# Side-chain changes in a minibinder against a DUF6894 protein

The target was a DUF6894 domain-containing protein from Sphingomonadaceae: MARYFFNTADNRHEPDSEGTELADHAAARKHAIIFAGQIMHGEPAVLWDGRDFVVDVTNERGLMLFRLTAYVTNAPAGGDTK

The starting design was a minibinder of 77 residues: SYPRRVVRRLRARARDLVRQAREALGDKARIRELYRELMAAAKAAEEKVKLDDEAVEQVQMASMLARWLIRKVLRDS

Co-folded model of the target and the binder:
């Protein structure tokens, strides 16, 4: 068991002050994917306003364990249509 | 089953607390109170289902999302 912190950023940094007790690193990776998906589903603006969406997972000592990044690249023609 | 009912009730509670936080935009004290209620509800739910790993995971995910949403409202207030 360890505590993992799921810090997010889109246009502003949103630290996770509480964290979540999880069995291991693999559980943290799974939770990060699900968490990011739920945010993008409920708050799609995190991607469509031209900014990357980031989840930085850290441990109790503040060490970054991994970073999940989601982003959209617009094709040149796609930006000029209705 | 009992664990599925606990998860369902927490999800409903979490959605309601997020809704109330959004309605309370600008009222930091109220939003902080709603955040504390979420944390307490999530802790209680996790204890009730502690022997069911899948249900614990579902409680944790609902709590993580709801905390994120409420903190965004607080930050915007």
């Amino acid at each position: 068991m360890a505590r993992y912190f799921f810090n997010t950023a889109d246009n502003r940094h949103e630290p996770d002050s509480e964290g979540t007790e999880l069995a291991d690193h693999a559980a943290a990776r799974k939770h990060a994917i699900i968490f990011a998906g739920q945010i993008m589903h409920g708050e799609p603006a995190v991607l469509w306003d031209g900014r990357d969406f980031v989840v930085d997972v850290t441990n109790e000592r503040g060490l970054m364990l991994f970073r999940l990044t989601a982003y959209v690249t617009n094709a040149p023609a796609g930006g000029d249509t209705k | 089953s009992y664990p599925r009912r606990v998860v369902r009730r927490l999800r409903a509670r979490a959605r309601d607390l997020v809704r109330q936080a959004r309605e309370a935009l600008g009222d930091k004290a109220r939003i902080r109170e709603l955040y504390r209620e979420l944390m307490a509800a999530a802790k209680a739910a996790e204890e009730k289902v502690k022997l069911d790993d899948e249900a614990v995971e579902q409680v944790q995910m609902a709590s993580m999302l709801a905390r994120w949403l409420i903190r965004k409202v607080l930050r915007d207030s």

The site combined a target helix, bearing Lys30, His31, Ile34, Phe35, Gln38 and Ile39, with strand residues such as Phe6, Thr8 and Thr20. Nearby loops added the acidic Glu14, Asp16, Glu18 and Glu43. The binder met this surface mainly through its third helix.

All structures and binding effects described here were predicted by computation, not observed in experiments. Each mutant was made from, and compared with, the best design so far, called the incumbent.

## 1. M39E

Met39, on the binder's second helix, rested against the target's Glu18. Replacing it with glutamate was predicted to impair binding severely. Glu39 still touched Glu18, but now brought a negative charge up to another, making repulsion a likely cause. Farther away, the binder's Glu57 and Gln60 lost their contacts with the target's His31.

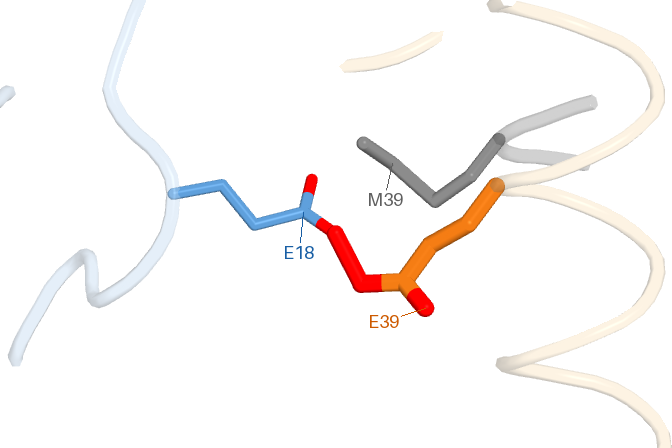
M39E is shown with the old side chain in gray, the new one in orange and the target's Glu18 in blue. These views use one predicted model apiece and draw its polar contacts as dashes; some don't hold up in repeat predictions, and the text doesn't count them.

## 2. M64V

The binder's Met64 extended from the third helix to the target's Phe6, Thr20 and Phe35. Valine here was predicted to impair binding greatly. It kept Thr20 and Phe35 but no longer reached Phe6, and the hydrogen bond from the binder's Gln60 to the target's His31 disappeared. A short side chain that branches next to the backbone probably fitted this hydrophobic patch less well than flexible methionine.

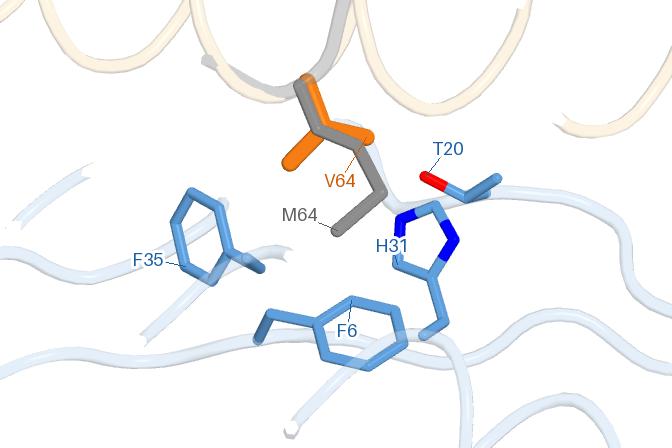
M64V is shown among the target's Phe6, Thr20, His31 and Phe35.

## 3. M39H

This mutant put histidine in place of the binder's Met39, the neighbor of the target's Glu18. The change was predicted to impair binding. His39 only grazed Glu18, which formed a salt bridge with the binder's Arg67. The rigid ring may have been unable to lie along the glutamate as a flexible chain could.

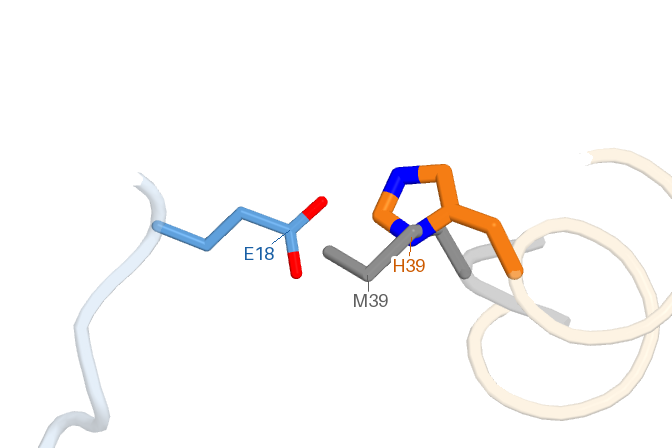
M39H appears beside the target's Glu18.

## 4. Q60R

The binder's Gln60 lay against the target's Thr20 and hydrogen-bonded to His31 and the backbone of Glu21. Arginine in its place was predicted to impair binding sharply. Arg60 preserved the Thr20 and Glu21 contacts but not the bond to His31, and the binder's Glu57 lost its salt bridge to the target's Lys30. A longer, positively charged side chain seemed poorly suited to linking the target's strand and helix.

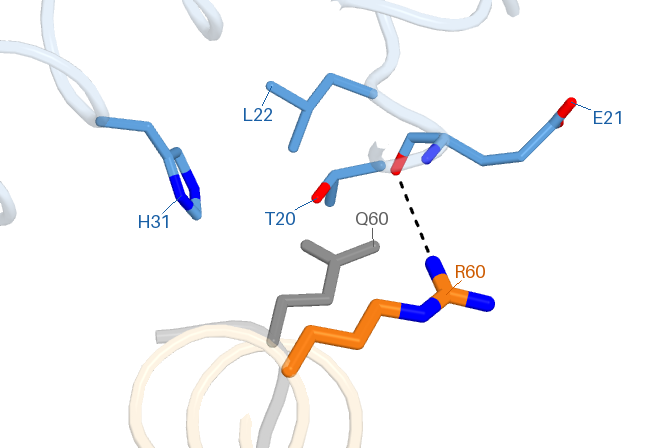
Q60R is drawn with the target's Thr20, Glu21, Leu22 and His31.

## 5. M64I

Isoleucine replaced the binder's Met64, which sat among the target's Phe6, Thr20 and Phe35. The prediction was a large impairment of binding. Ile64 touched the same residues, so its own contacts did not explain the result. As with valine, however, the binder's Gln60 lost its bond to the target's His31, suggesting that branching near the backbone disturbed the fit one helical turn away.

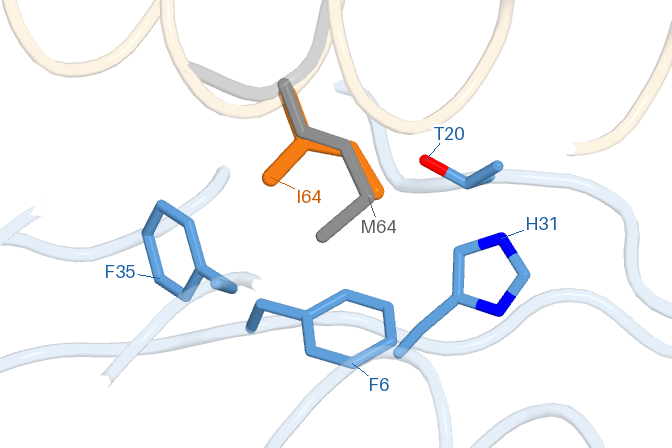
M64I appears with the target's Phe6, Thr20, His31 and Phe35.

## 6. M39Q

The binder's Met39, in contact with the target's Glu18, became glutamine. This was predicted to leave binding about the same, and the starting design remained the incumbent. Gln39 lay against Glu18 and hydrogen-bonded to it, while the binder's Tyr35 lost contact with that residue. Glutamine has nearly the shape of glutamate without the charge, which supported repulsion as the explanation for M39E.

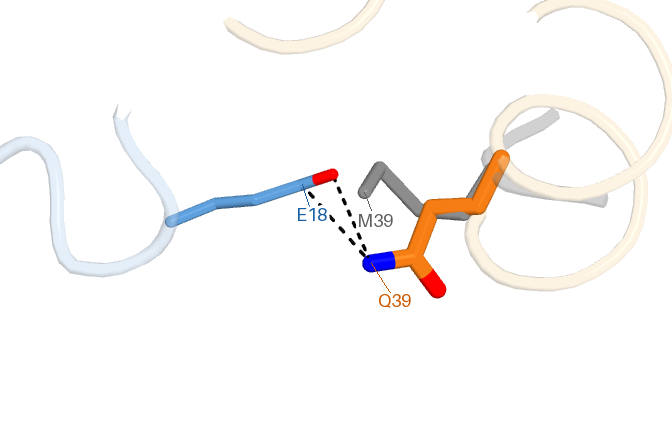
M39Q is shown next to the target's Glu18.

## 7. W68Q

The binder's Trp68 hydrogen-bonded to the target's Thr8 and also pressed against Phe35, Ile39 and Glu43. Changing it to glutamine was predicted to impair binding heavily. The complex could not be modelled reliably, leaving the new contacts unknown. Perhaps a smaller, neutral side chain could neither span this stretch nor compensate for the missing ring.

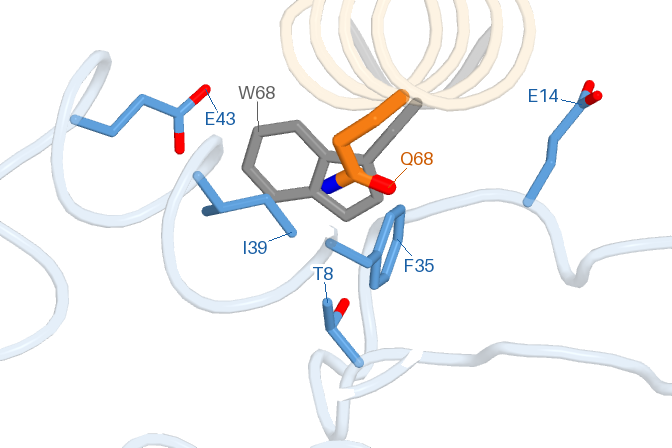
W68Q is drawn with the target's Thr8, Glu14, Phe35, Ile39 and Glu43.

## 8. R75M

Near the binder's C-terminus, Arg75 formed a salt bridge with the target's Glu14 and a hydrogen bond to the His13 backbone, but also sat against the positively charged Arg12. Methionine was predicted to make little difference to binding and was not kept. Met75 touched Arg12 and Glu14, with a backbone hydrogen bond to the former, and the binder's Lys72 gained a salt bridge to the target's Asp10. These contacts and the relief of repulsion may have offset the lost attraction.

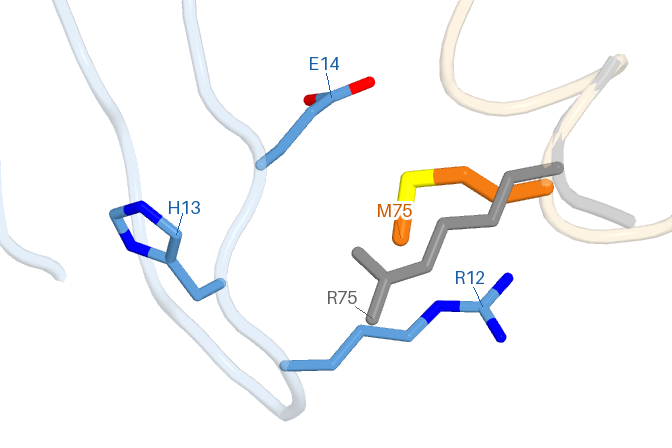
R75M appears alongside the target's Arg12, His13 and Glu14.

## 9. Q60Y

Tyrosine took the place of the binder's Gln60, which had linked the target's Thr20, Glu21 and His31. It was predicted to impair binding drastically. No dependable bound arrangement emerged, so any explanation was tentative. A bulky ring plausibly could not reproduce the hydrogen bonds of a slender amide in the same space.

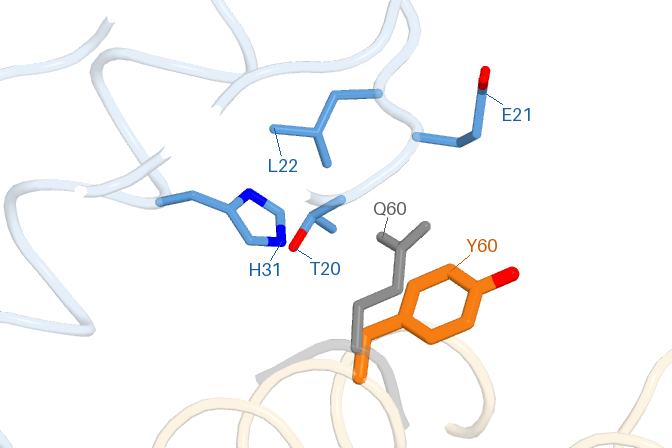
Q60Y is shown with the target's Thr20, Glu21, Leu22 and His31.

## 10. E57Y

The binder's Glu57 leaned on the target's Lys30 and His31, forming a salt bridge with the lysine. A change to tyrosine was predicted to impair binding strongly. Tyr57 touched His31 and reached Ile34 but left Lys30, and the binder's Gln60 and Arg75 lost their respective hydrogen bonds to the target's His31 and His13. The hydroxyl-tipped ring may have settled in a way that strained the rest of the interface.

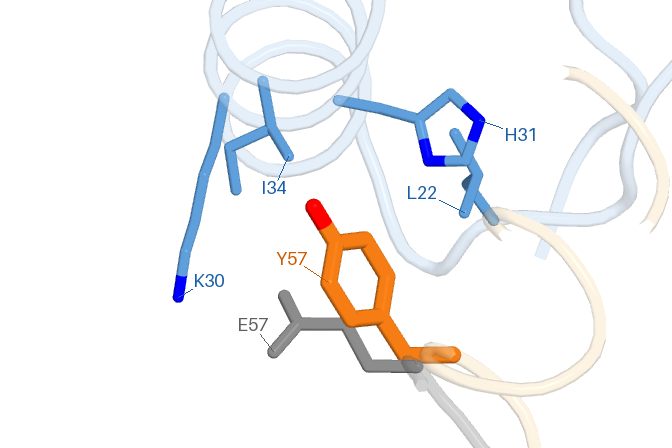
E57Y is drawn near the target's Leu22, Lys30, His31 and Ile34.

## 11. E57F

Phenylalanine replaced the same binder residue, Glu57, beside the target's Lys30 and His31. This change was predicted to improve binding, and the mutant became the incumbent. Phe57 lay against Lys30, His31 and Ile34, and the binder's existing hydrogen bonds survived. Hydrophobic contact with the target helix apparently outweighed the salt bridge. Since tyrosine differs only by its hydroxyl, that group was the likely liability in E57Y.

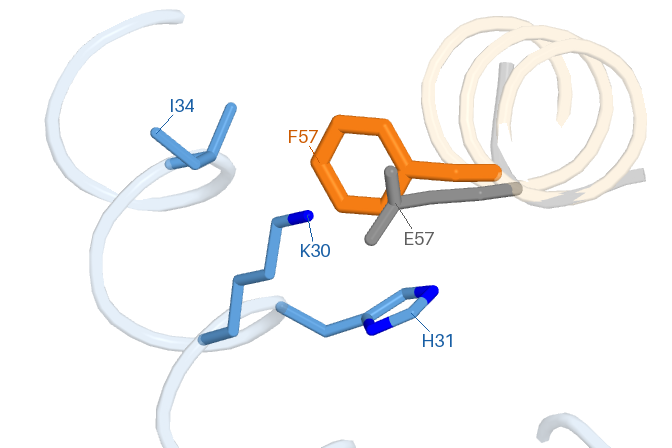
E57F is drawn near the target's Lys30, His31 and Ile34.

## 12. W68R

With E57F in place, arginine replaced the binder's Trp68, which contacted the target's Thr8, Phe35, Ile39 and Glu43. Binding was predicted to improve, making E57F+W68R the incumbent.

Arg68 kept the Thr8 hydrogen bond and the Ile39 contact and added a salt bridge to Glu43. Elsewhere on the binder, Lys72 took over from Arg22 in pairing with Glu43, while Leu65 met the target's Phe35 and Arg71 bonded to its Ser17. Unlike glutamine, arginine probably had both the reach and the charge to suit this acidic edge of the site.

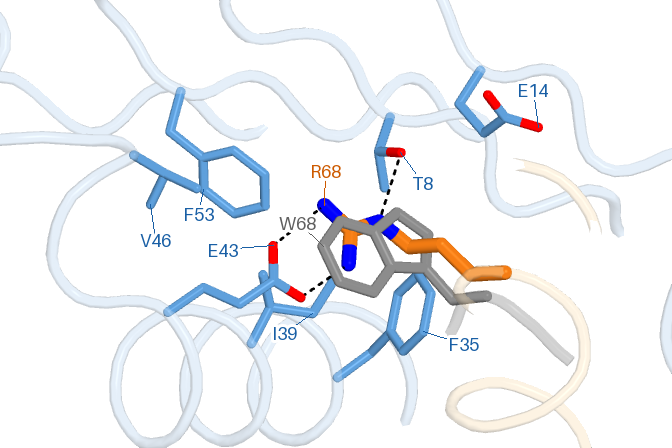
W68R appears among the target's Thr8, Glu14, Phe35, Ile39, Glu43, Val46 and Phe53.

## 13. K72H

In the incumbent, the binder's Lys72 touched the target's Glu14 and formed a salt bridge with Glu43. Histidine here was predicted to impair binding, so lysine stayed. His72 hydrogen-bonded to Glu14 but gave up Glu43, and the binder's Arg67 and Arg71 lost their bonds to the target's Gly19 and Ser17. Despite new salt bridges elsewhere, a shorter, mostly neutral side chain seemed a poorer match for these acidic loops.

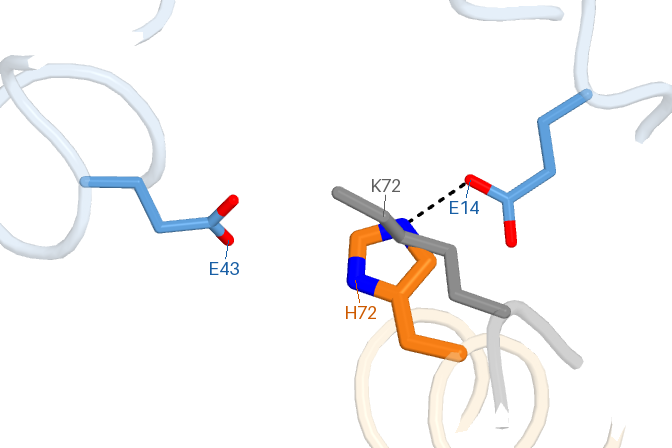
K72H is shown with the target's Glu14 and Glu43.

## 14. L65G

The binder's Leu65, resting on the target's Phe35 and Gln38, became glycine. The mutant was predicted to have impaired binding and was set aside. Gly65 scarcely reached either residue, and the binder's Gln60 lost its bond to the backbone of the target's Glu21. Lost hydrophobic contact probably contributed, as may glycine's tendency to destabilize helices.

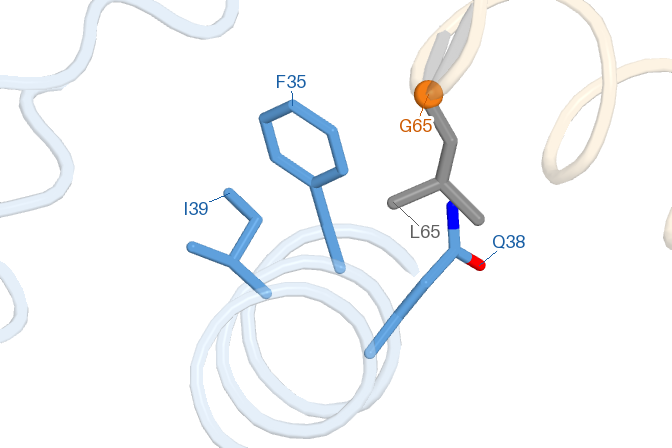
L65G appears beside the target's Phe35, Gln38 and Ile39.

## 15. F57M

Methionine replaced the binder's Phe57, which covered the target's Lys30, His31 and Ile34. Predicted binding was essentially unchanged, and phenylalanine was retained. Met57 kept His31 and Ile34 without touching Lys30, suggesting that nonpolar contact with that pair mattered more than an aromatic ring.

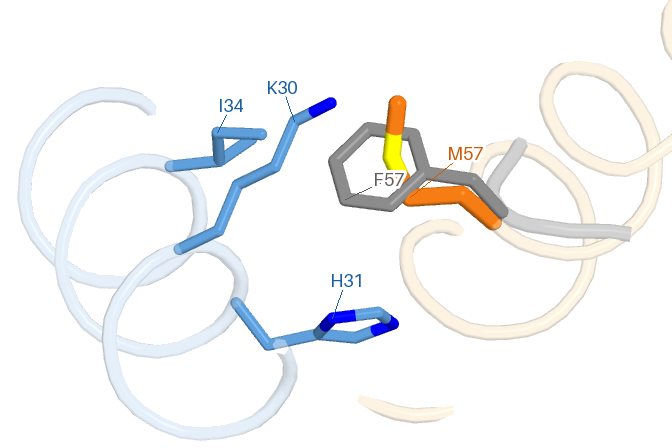
F57M is shown with the target's Lys30, His31 and Ile34.

## 16. L69K

The binder's Leu69 only brushed the target's Glu43. Lysine was predicted to have no appreciable effect on binding, so the incumbent stood. Lys69 found no lasting partner on the target. A positive charge near an acidic loop apparently offered little unless positioned to pair with it.

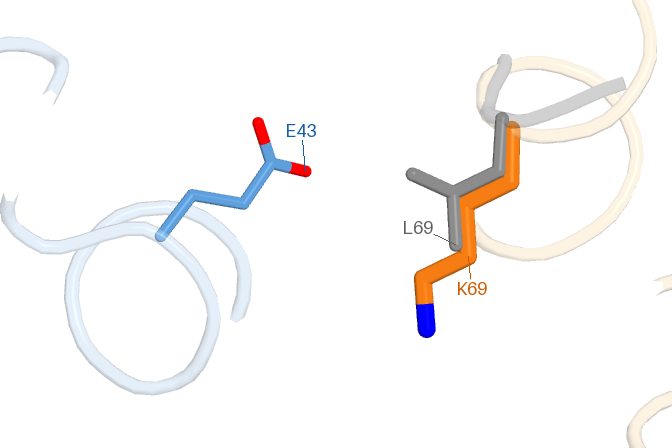
L69K is drawn with the target's Glu43.

## The final design and what the target favors

The best design overall was E57F+W68R, predicted to bind far better than the start: SYPRRVVRRLRARARDLVRQAREALGDKARIRELYRELMAAAKAAEEKVKLDDEAVFQVQMASMLARRLIRKVLRDS

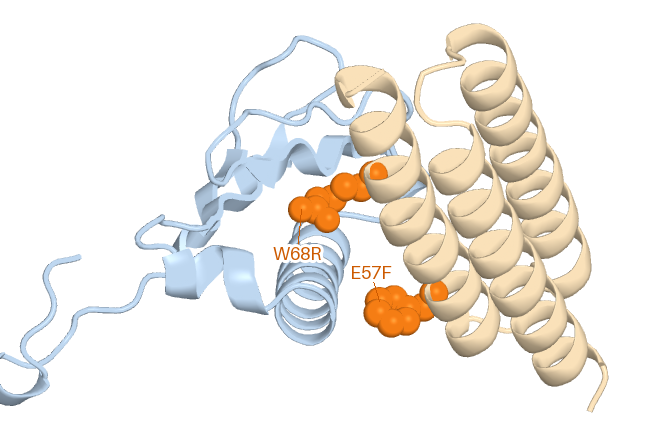
The final complex is shown with the target in pale blue, the binder in pale orange and the side chains changed by E57F+W68R as orange spheres.

The predictions favored a third binder helix with nonpolar side chains facing the target helix. That meant phenylalanine or methionine at position 57 against the target's His31 and Ile34, unbranched methionine at 64 against Phe6 and Phe35, and leucine at 65 against Phe35 and Gln38. The binder's Met61 shared this surface but was never varied. Beside it, glutamine at 60 was preferred for bonding to both the target's His31 and its Glu21 backbone.

Toward the acidic loops, the predictions favored long, positive side chains that reached a partner, notably the binder's Arg68 and Lys72 at the target's Glu43. The binder's Arg67 and Arg71 also formed salt bridges, though neither was changed. Binder positions 69 and 75 tolerated the replacements tried, and position 39 accepted flexible, neutral methionine or glutamine.

The choices predicted to be worth avoiding in the binder were glutamate or histidine at 39, tyrosine at 57, arginine or tyrosine at 60, valine or isoleucine at 64, glycine at 65, glutamine at 68 and histidine at 72.